The starting design is a 64-residue minibinder that lies across the flagellar assembly factor FliW from Mesoaciditogaceae.

Target sequence: MIFETKIGSYDIKEESIFKFAEGIPGFENLKRFAVLSRADTEPIKWFVSLEDKNVALPIIDPWLIFKDYSFTLNEEMLKRIENPKRENVLIFCVIDLHRPNVTVNLMAPIVINIEKGIGSQIIVEGTKYTSRHSVKV

Starting binder sequence: MSEKYSGLDNLSDEEFMELFGGVERKDVKEMKKFIKKLRKEYEEFKKKYKEKFKDEKDGSWIVF

Co-folded model of the target and the binder:
């Protein structure tokens, strides 16, 4: 199905659409998102709303930048995404390209159960991670 | 699949700033340089995980 998004028009397959039952922080009313790639901005990917074409967030695999990133999903969070097997979980973090430092939201990863087509943005337990975690250049 | 893709260099300052809200024109060159660095590290990242995890041909990684 063709969707108009902030980053262009895409034919998005149903298996690439993820339901976020509670939305995400700041966009609690937006429940349907897709993860899209553009060759010109790879490896940065795009978390785009299918309900508000003005909403698209650049995202990254956090281990690409922060090799020691680690967290635990508690039982409650796992239940919210229907208890996926580990191999069926995708993790992305929002990246912000601005001065003085590029930052990544390591405190609130986007967690996707690809088997069920659902996700949630969660707050990880860990005092060292921040929502604007600076990337060392 | 083996060829370099240079679409990033073809984005105008205006197009880049539209995609990445909050980037000022004076900073576009630096931000493009950052993305190119990520791209280089991503190729090394994929190679490392392919060697460490036996089935990384699609580039997927799962870590907790």
């Amino acid at each position: 199905m063709i969707f108009e998004t902030k980053i262009g028009s895409y034919d998005i397959k149903e298996e690439s659409i993820f339901k976020f039952a509670e939305g995400i922080p700041g966009f609690e009313n937006l429940k349907r998102f897709a993860v899209l790639s553009r060759a010109d901005t790879e490896p940065i990917k795009w978390f785009v709303s299918l309900e508000d074409k003005n909403v698209a967030l650049p995202i990254i695999d956090p281990w690409l930048i922060f090799k020691d990133y680690s967290f635990t999903l508690n039982e409650e969070m796992l239940k919210r995404i229907e208890n996926p097997k580990r191999e069926n979980v995708l993790i992305f973090c929002v990246i912000d390209l601005h001065r003085p430092n590029v930052t990544v939201n390591l405190m609130a990863p986007i967690v996707i159960n690809i088997e069920k087509g659902i996700g949630s943005q969660i707050i990880v337990e860990g005092t060292k991670y921040t929502s604007r975690h600076s990337v060392k250049v | 699949m083996s060829e370099k893709y240079s679409g990033l260099d073809n984005l105008s300052d205006e197009e880049f700033m539209e995609l990445f809200g909050g980037v000022e024109r004076k900073d576009v060159k630096e931000m493009k340089k950052f993305i190119k660095k990520l791209r280089k590290e991503y190729e090394e990242f994929k190679k490392k995980y392919k060697e460490k995890f036996k089935d990384e041909k699609d580039g997927s990684w799962i870590v907790f």

All structures and outcomes described here come from computational prediction, not measurement, and may not reflect real binding.

The binder's third helix runs along a largely nonpolar surface. Its M31, F34 and I35 gather around the target's L97, while L38, Y42 and F45 continue over the target's P43, I44, W63, L64 and I65. On the same helix, D27 and E30 form salt bridges with the target's R99, and R39 hydrogen-bonds to the backbone of the target's A39, D40 and E42. Earlier in the binder, L19 and F20 meet the target's W46, and at the far end F64 rests among the target's F71, L73, R86, V89 and I91. Each trial edits the best design so far, called the reference, and is compared with it.

## Trial 1: Y5W and K37R

The edit pair Y5W and K37R is predicted to match the reference. In the binder's opening loop, tryptophan reaches the target's E42, where tyrosine had no lasting partner. On the third helix, arginine only grazes the target's K136 and V137, as lysine did. Both sites appear peripheral, and neither edit is kept.

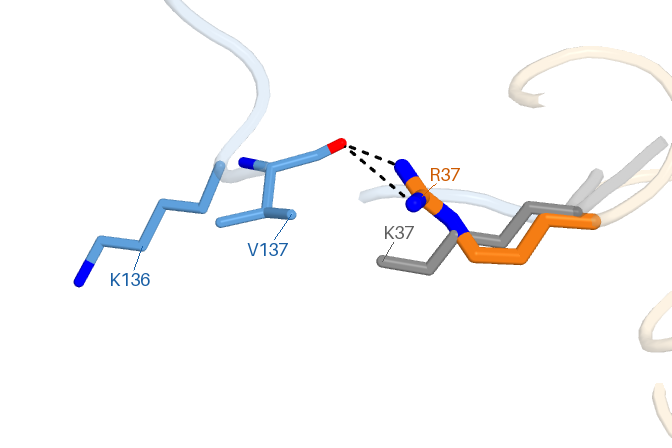
K37R beside the target's K136 and V137, with the old side chain in gray, the new one in orange and target residues in blue. In every panel, a dashed line is a polar contact in that particular model; the discussion ignores those that don't recur across predictions.

## Trial 2: Y5M and L8D

Once Y5M and L8D are made, the binder is expected to grip the target about as tightly as before. Methionine 5 stays clear of the target. Aspartate in the first helix gives up leucine's contact with the target's D40, as might be expected of like charges. That contact seems dispensable, and the reference stands.

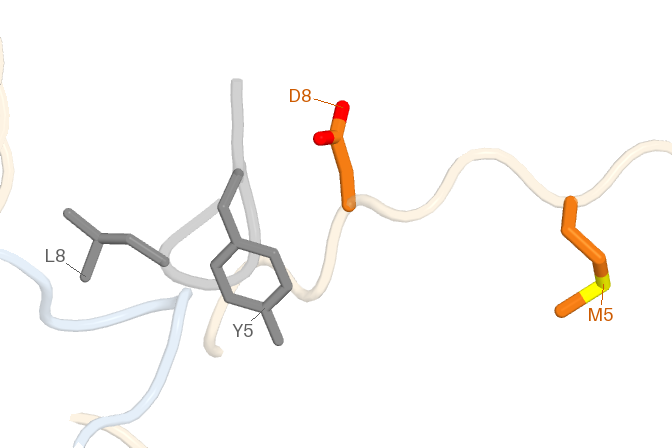
L8D and Y5M, with the old binder laid onto the new pose and no target residue near enough to draw.

## Trial 3: D27A and F34H

With D27A and F34H, the binder is predicted to bind far worse, and it has no reliable placement on the target. Alanine cannot make D27's salt bridge to the target's R99. Histidine puts a smaller, polar ring where F34 lay against the target's I95, L97, V102 and V135. Disturbing this nonpolar patch is a plausible cause, though the two edits cannot be separated.

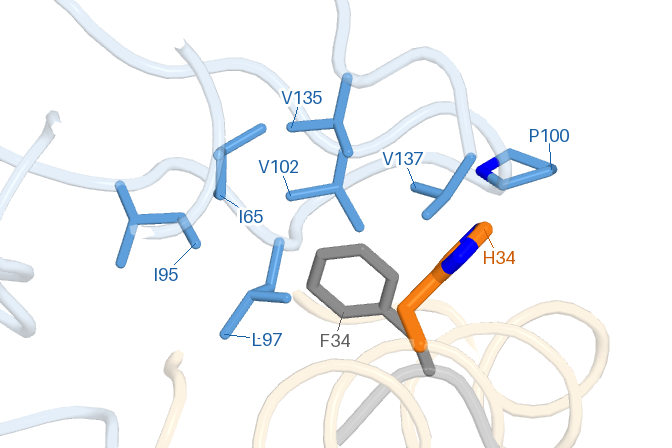
F34H among target residues including I95, L97, V102 and V135.

## Trial 4: L38Q and R39P

L38Q and R39P may render the binder far less potent, with no dependable pose predicted. Glutamine brings an amide to the spot where leucine covered the target's P43, I44 and I65. Proline cannot supply arginine's hydrogen bonds to the target backbone, and it tends to break helices. Either could unsettle the middle of the third helix.

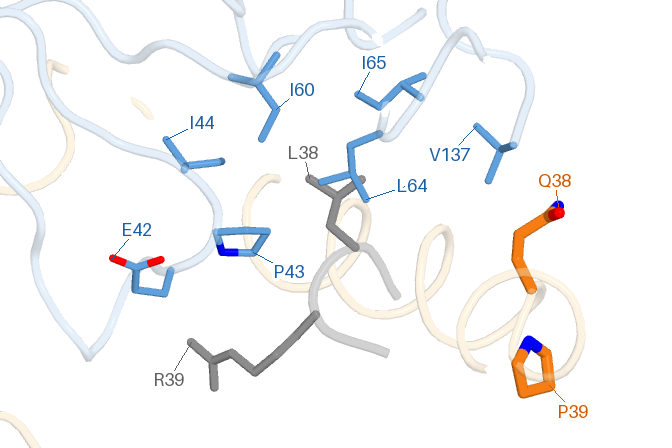
L38Q and R39P laid onto the earlier design's pose, near the target's E42, P43, I44 and I65.

## Trial 5: F34L and I35V

For F34L and I35V, the computed consequence is that binding worsens greatly, leaving the pose uncertain. Both side chains stay nonpolar but shrink, at positions that covered the target's L97 and its neighbours I44, I95, V102 and V135. Hydrophobic character alone is apparently insufficient here, and the pair probably has to fill the space as well.

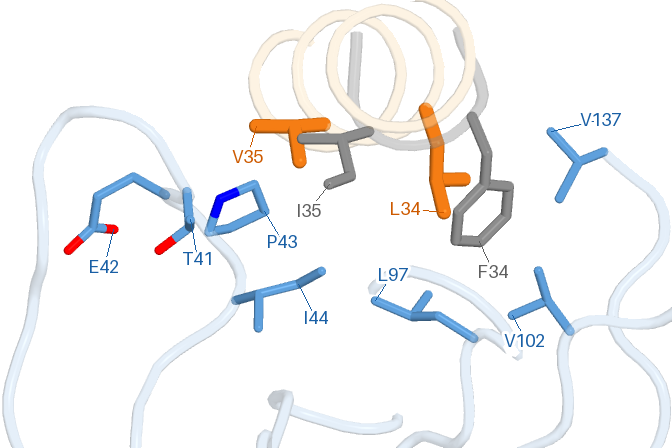
F34L and I35V near the target's I44, L97 and V102.

## Trial 6: M31I and F45I

In the variant with M31I and F45I, predicted recognition of the target is poorer. Isoleucine 31 keeps the target's L97 but no longer reaches V102. Isoleucine 45 merely brushes the target's L64, where phenylalanine met both W63 and L64. The binder's E30, F34 and I35 also lose contacts, suggesting that the shorter, branched side chains seat the helix less well.

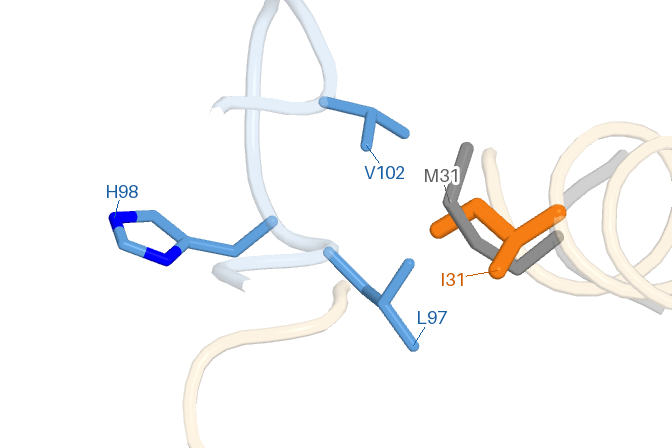
M31I with the target's L97, H98 and V102.

## Trial 7: F34M and I35D

The combination of F34M and I35D is predicted to fall far below the reference, and no trustworthy pose emerges. Flexible methionine replaces the flat ring at position 34, while aspartate puts a charge where isoleucine touched the target's I44 and L97. Burying a carboxylate without a partner is costly, although the loss of the ring may contribute too.

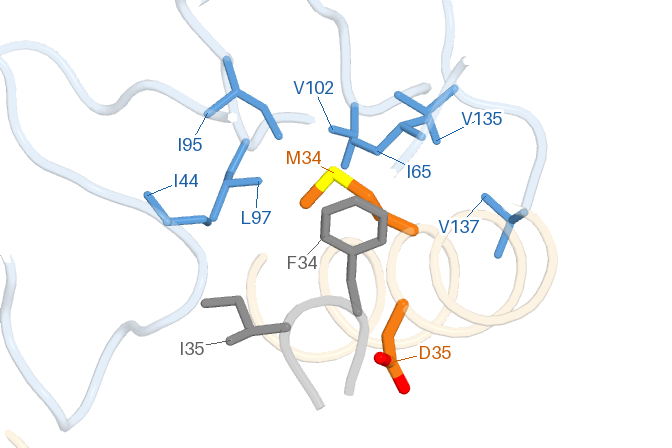
F34M and I35D laid onto the earlier design's pose, among the target's I44, I95, L97 and V102.

## Trial 8: Y5M and L8H

Once Y5M and L8H are made, the modelled grip is about as tight as that of the reference. Methionine 5 again finds no partner, and histidine 8 only skims the target's D40. The binder's R39 loses its hydrogen bond to the target's A39 without evident cost. The start of the chain again looks tolerant, and the edits are set aside.

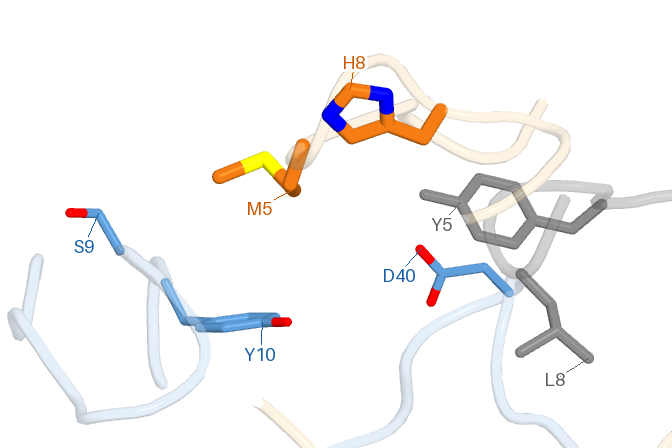
L8H and Y5M near the target's S9, Y10 and D40, with the old binder laid onto the new pose.

## Trial 9: L38I and R39L

If L38I and R39L are made, the binder is expected to bind far worse. Isoleucine 38 trades the target's I44 for I60 and L64 while keeping P43 and I65. Leucine 39 leans on the target's P43 but cannot hydrogen-bond to the neighbouring backbone as arginine did. The binder's E30, F34 and Y42 lose contacts too, so the new nonpolar contacts may come at the expense of polar anchoring and overall fit.

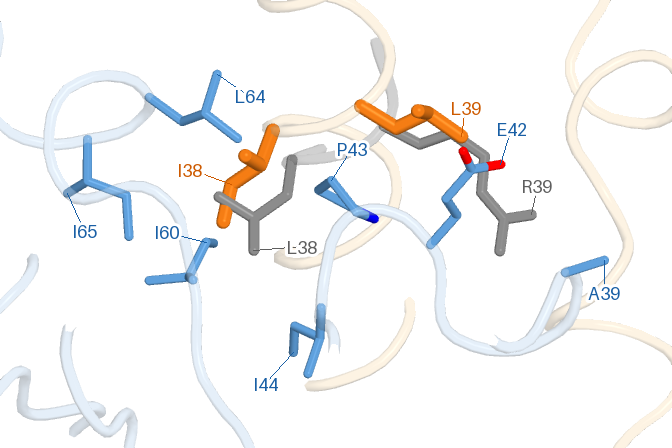
L38I and R39L with target residues including E42, P43, I44, I60, L64 and I65.

## Trial 10: Y5W and E30A

Y5W and E30A are predicted to leave the binder equally potent. Tryptophan 5 has no persistent contact this time, and alanine removes E30's salt bridge to the target's R99. Exposed ion pairs often contribute little because water competes for both charges, which may be the case here. The reference is unchanged.

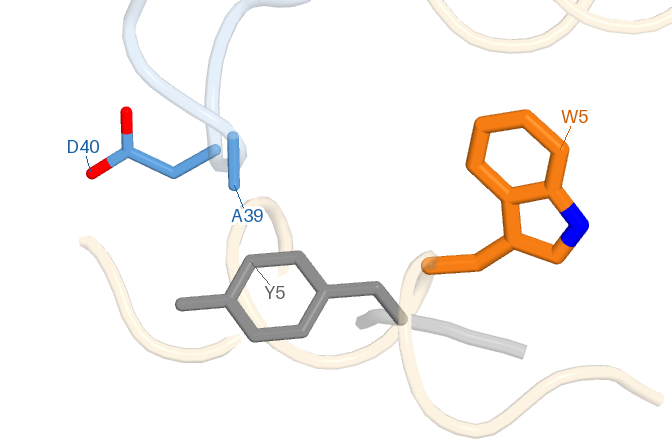
Y5W near the target's A39 and D40.

## Trial 11: V23W and R39N

With V23W and R39N, computed binding worsens sharply and the binder lacks a convincing pose. Tryptophan is much bulkier than the loop valine that touched the target's L97, and could crowd that site. Asparagine can donate hydrogen bonds but may be too short to reach the target backbone that R39 engaged. Either explanation is possible.

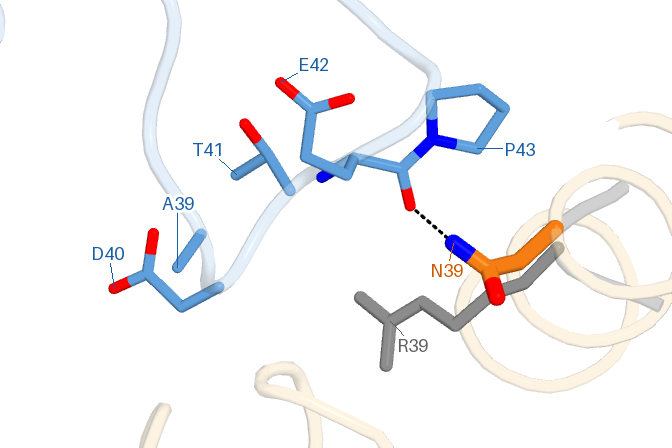
R39N beside the target's loop from A39 to P43.

## Trial 12: Y5F and L19I

In the variant with Y5F and L19I, modelled recognition is poorer. Position 5 remains out of contact. On the second helix, isoleucine keeps the target's R38 and W46 but loses I7, and the binder's I35 slips off the target's L97. Since other edits at position 5 were tolerated, the changed shape at 19 is the likelier cause, though it is not tested alone.

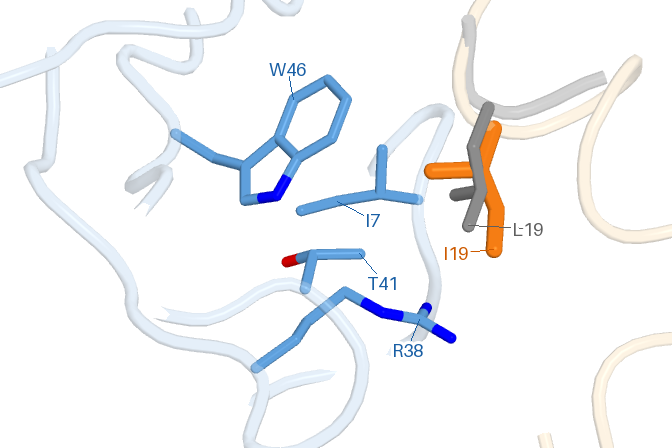
L19I with the target's I7, R38, T41 and W46.

## Trial 13: Y49R and F64H

The pair Y49R and F64H is predicted to outperform the reference. Arginine, in the loop after the third helix, lies against the target's W63, where tyrosine had no stable contact. Histidine 64 leaves phenylalanine's largely nonpolar site and meets the target's S70.

The binder's tail also settles differently: F53 gains the target's V89, S60 gains N74, and W61 forms a backbone-to-backbone hydrogen bond with the target's L73. This strand-like pairing may outweigh the lost phenylalanine contacts. Neither edit can be credited alone, and both enter the new reference.

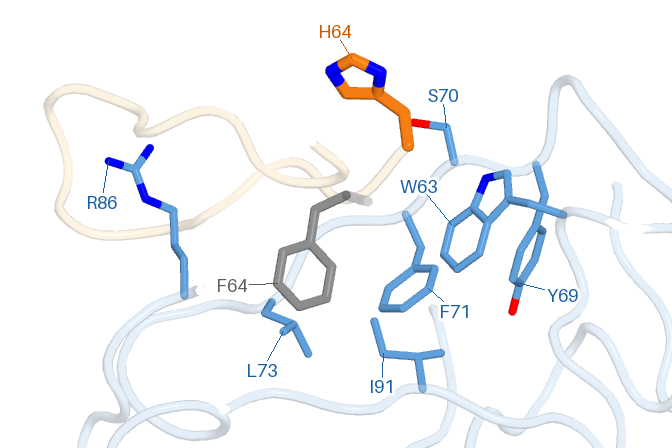
F64H with target residues including S70, F71, L73, R86 and I91.

## Trial 14: R39Q and E51L

Once R39Q and E51L are made, the binder is expected to grip more tightly than the reference. Glutamine keeps the hydrogen bond to the backbone of the target's E42, though not those to A39 and D40. Leucine replaces an unengaged loop glutamate and nestles against the target's W63, V89 and I91, covering part of the surface that F64 originally occupied.

The binder's R49 gains a salt bridge to the target's D61, while its S6 and W61 lose contacts with the target's D40 and V89, respectively. The added nonpolar burial is a plausible source of the gain, but the edits are not separated. Both are carried forward.

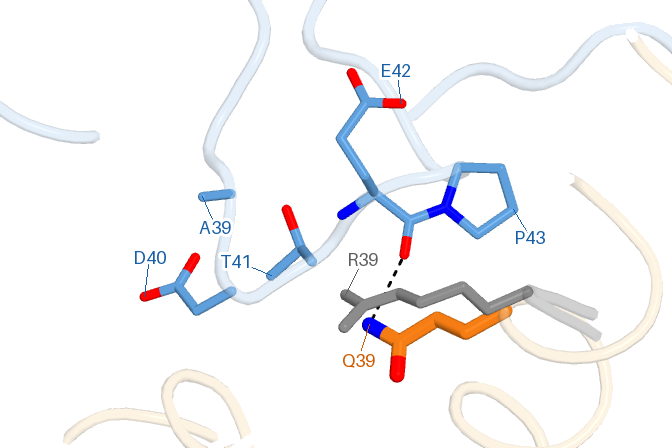
R39Q beside the target's A39, D40, T41, E42 and P43.

## Trial 15: Y42I and F53Y

If Y42I and F53Y are made, the binder is predicted to bind worse. Isoleucine on the third helix keeps the target's P43 and adds L64. Tyrosine in the first strand keeps the target's R86 but loses V89, perhaps because its hydroxyl suits that nonpolar spot poorly. With the binder's Y5 and E30 also gaining partners, the contacts do not clearly explain the decline. The pair is dropped.

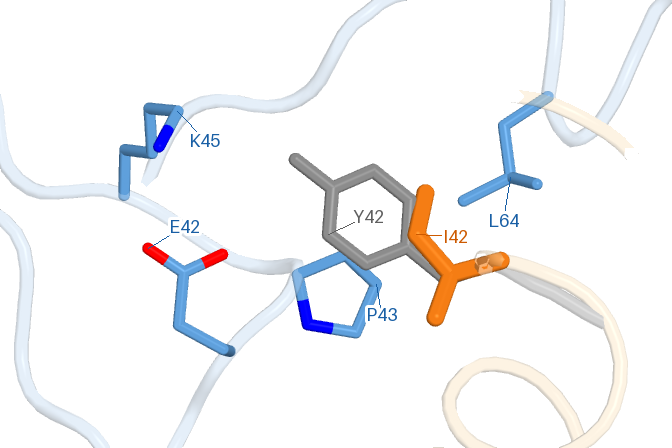
Y42I with the target's E42, P43, K45 and L64.

## Trial 16: G7K and L8I

G7K and L8I are expected to leave potency about where it was. Both first-helix positions previously only grazed the target's D40; now lysine rests on the target's A39 and D40, and isoleucine on its D40 and T41. The binder's Q39 gains a hydrogen bond to the target's D40 backbone, but R49 loses its salt bridge to the target's D61. These changes may cancel or simply matter little, and the reference stays.

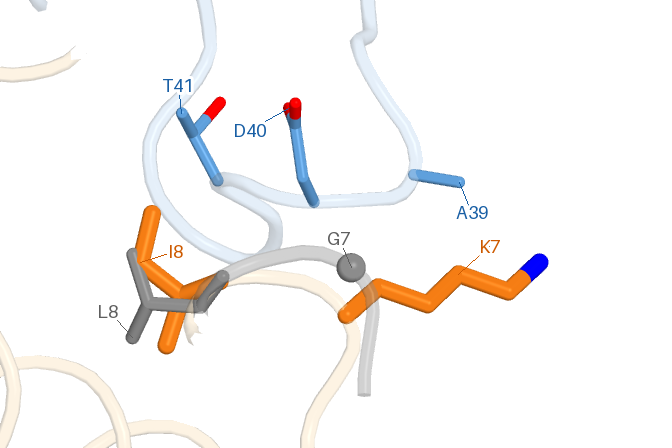
G7K and L8I beside the target's A39, D40 and T41.

## Trial 17: E3D and L8I

For E3D and L8I, the prediction is that binding holds. Position 3 is out of contact with either acid, and isoleucine 8 sits more firmly on the target's D40. The binder's L38 and Q39 pick up the target's I44 and the backbone of its D40, respectively. These extra contacts bring no evident benefit, and neither edit is retained.

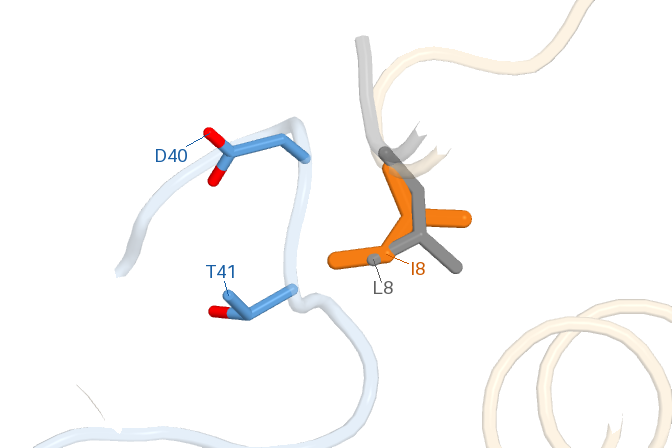
L8I with the target's D40 and T41.

## Trial 18: L8Y and R49Y

In the variant with L8Y and R49Y, predicted recognition is poorer. Tyrosine 8 covers the target's D40 and T41 and hydrogen-bonds to the T41 backbone. Tyrosine 49 keeps the target's W63 but loses arginine's salt bridge to D61, and the binder's L51 leaves the target's V89. Trial 16 lost the same salt bridge without a net cost, so a broader disturbance of this loop may be involved, and an effect of L8Y cannot be excluded.

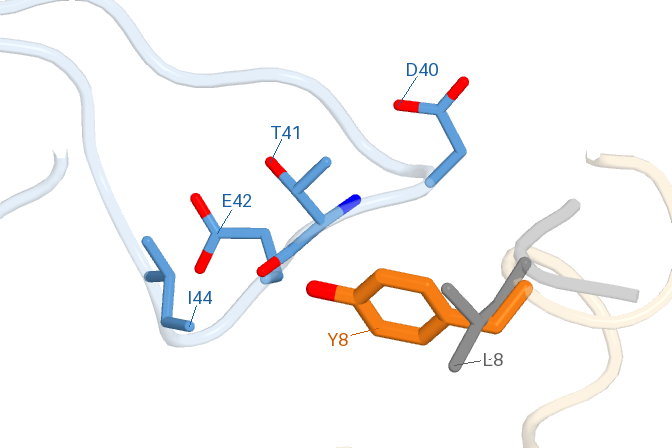
L8Y with the target's D40, T41, E42 and I44.

## The final design and the target's preferences

The best design is that of trial 14, which carries R39Q, Y49R, E51L and F64H. It is predicted to bind far better than the start, with a confidently modelled interface.

Final binder sequence: MSEKYSGLDNLSDEEFMELFGGVERKDVKEMKKFIKKLQKEYEEFKKKRKLKFKDEKDGSWIVH

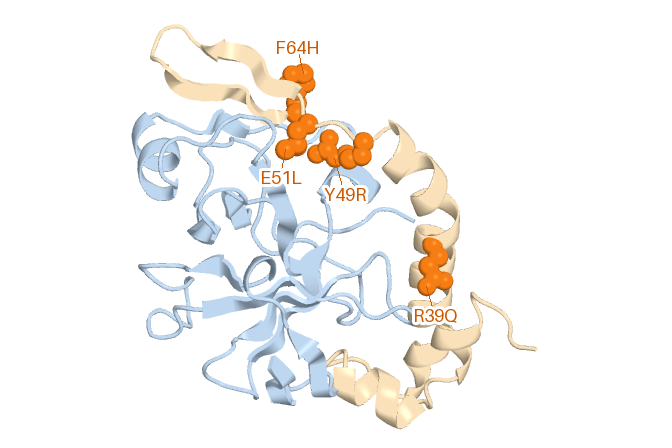
The whole final complex, with the target in pale blue, the binder in pale orange and the side chains that differ from the start as orange spheres.

Because the edits came in pairs, preferences at single positions are inferences. The predictions favor well-fitted nonpolar side chains along the binder's third helix: M31, F34 and I35 over the target's I44, L97 and V102, then L38, Y42 and F45 over its P43, W63 and L64. Leucine at binder position 19 and the untested F20 cover the target's W46. Position 39 appears to need a polar donor long enough to reach the backbone of the target's E42, such as glutamine or arginine.

Beyond the helix, the predictions favor the binder's R49 beside the target's D61 and W63, and L51 and F53 on the nonpolar surface around the target's V89. They also favor a tail ending in histidine, in which W61 and V63 pair with the backbone of the target's L73 and F71.

Edits at binder positions 3, 5, 7, 8, 30 and 37 offer little predicted gain. The changes to avoid are smaller, polar or charged side chains in the nonpolar core, branched isoleucine in place of its leucines, methionine or aromatic rings, and a proline or nonpolar residue at position 39.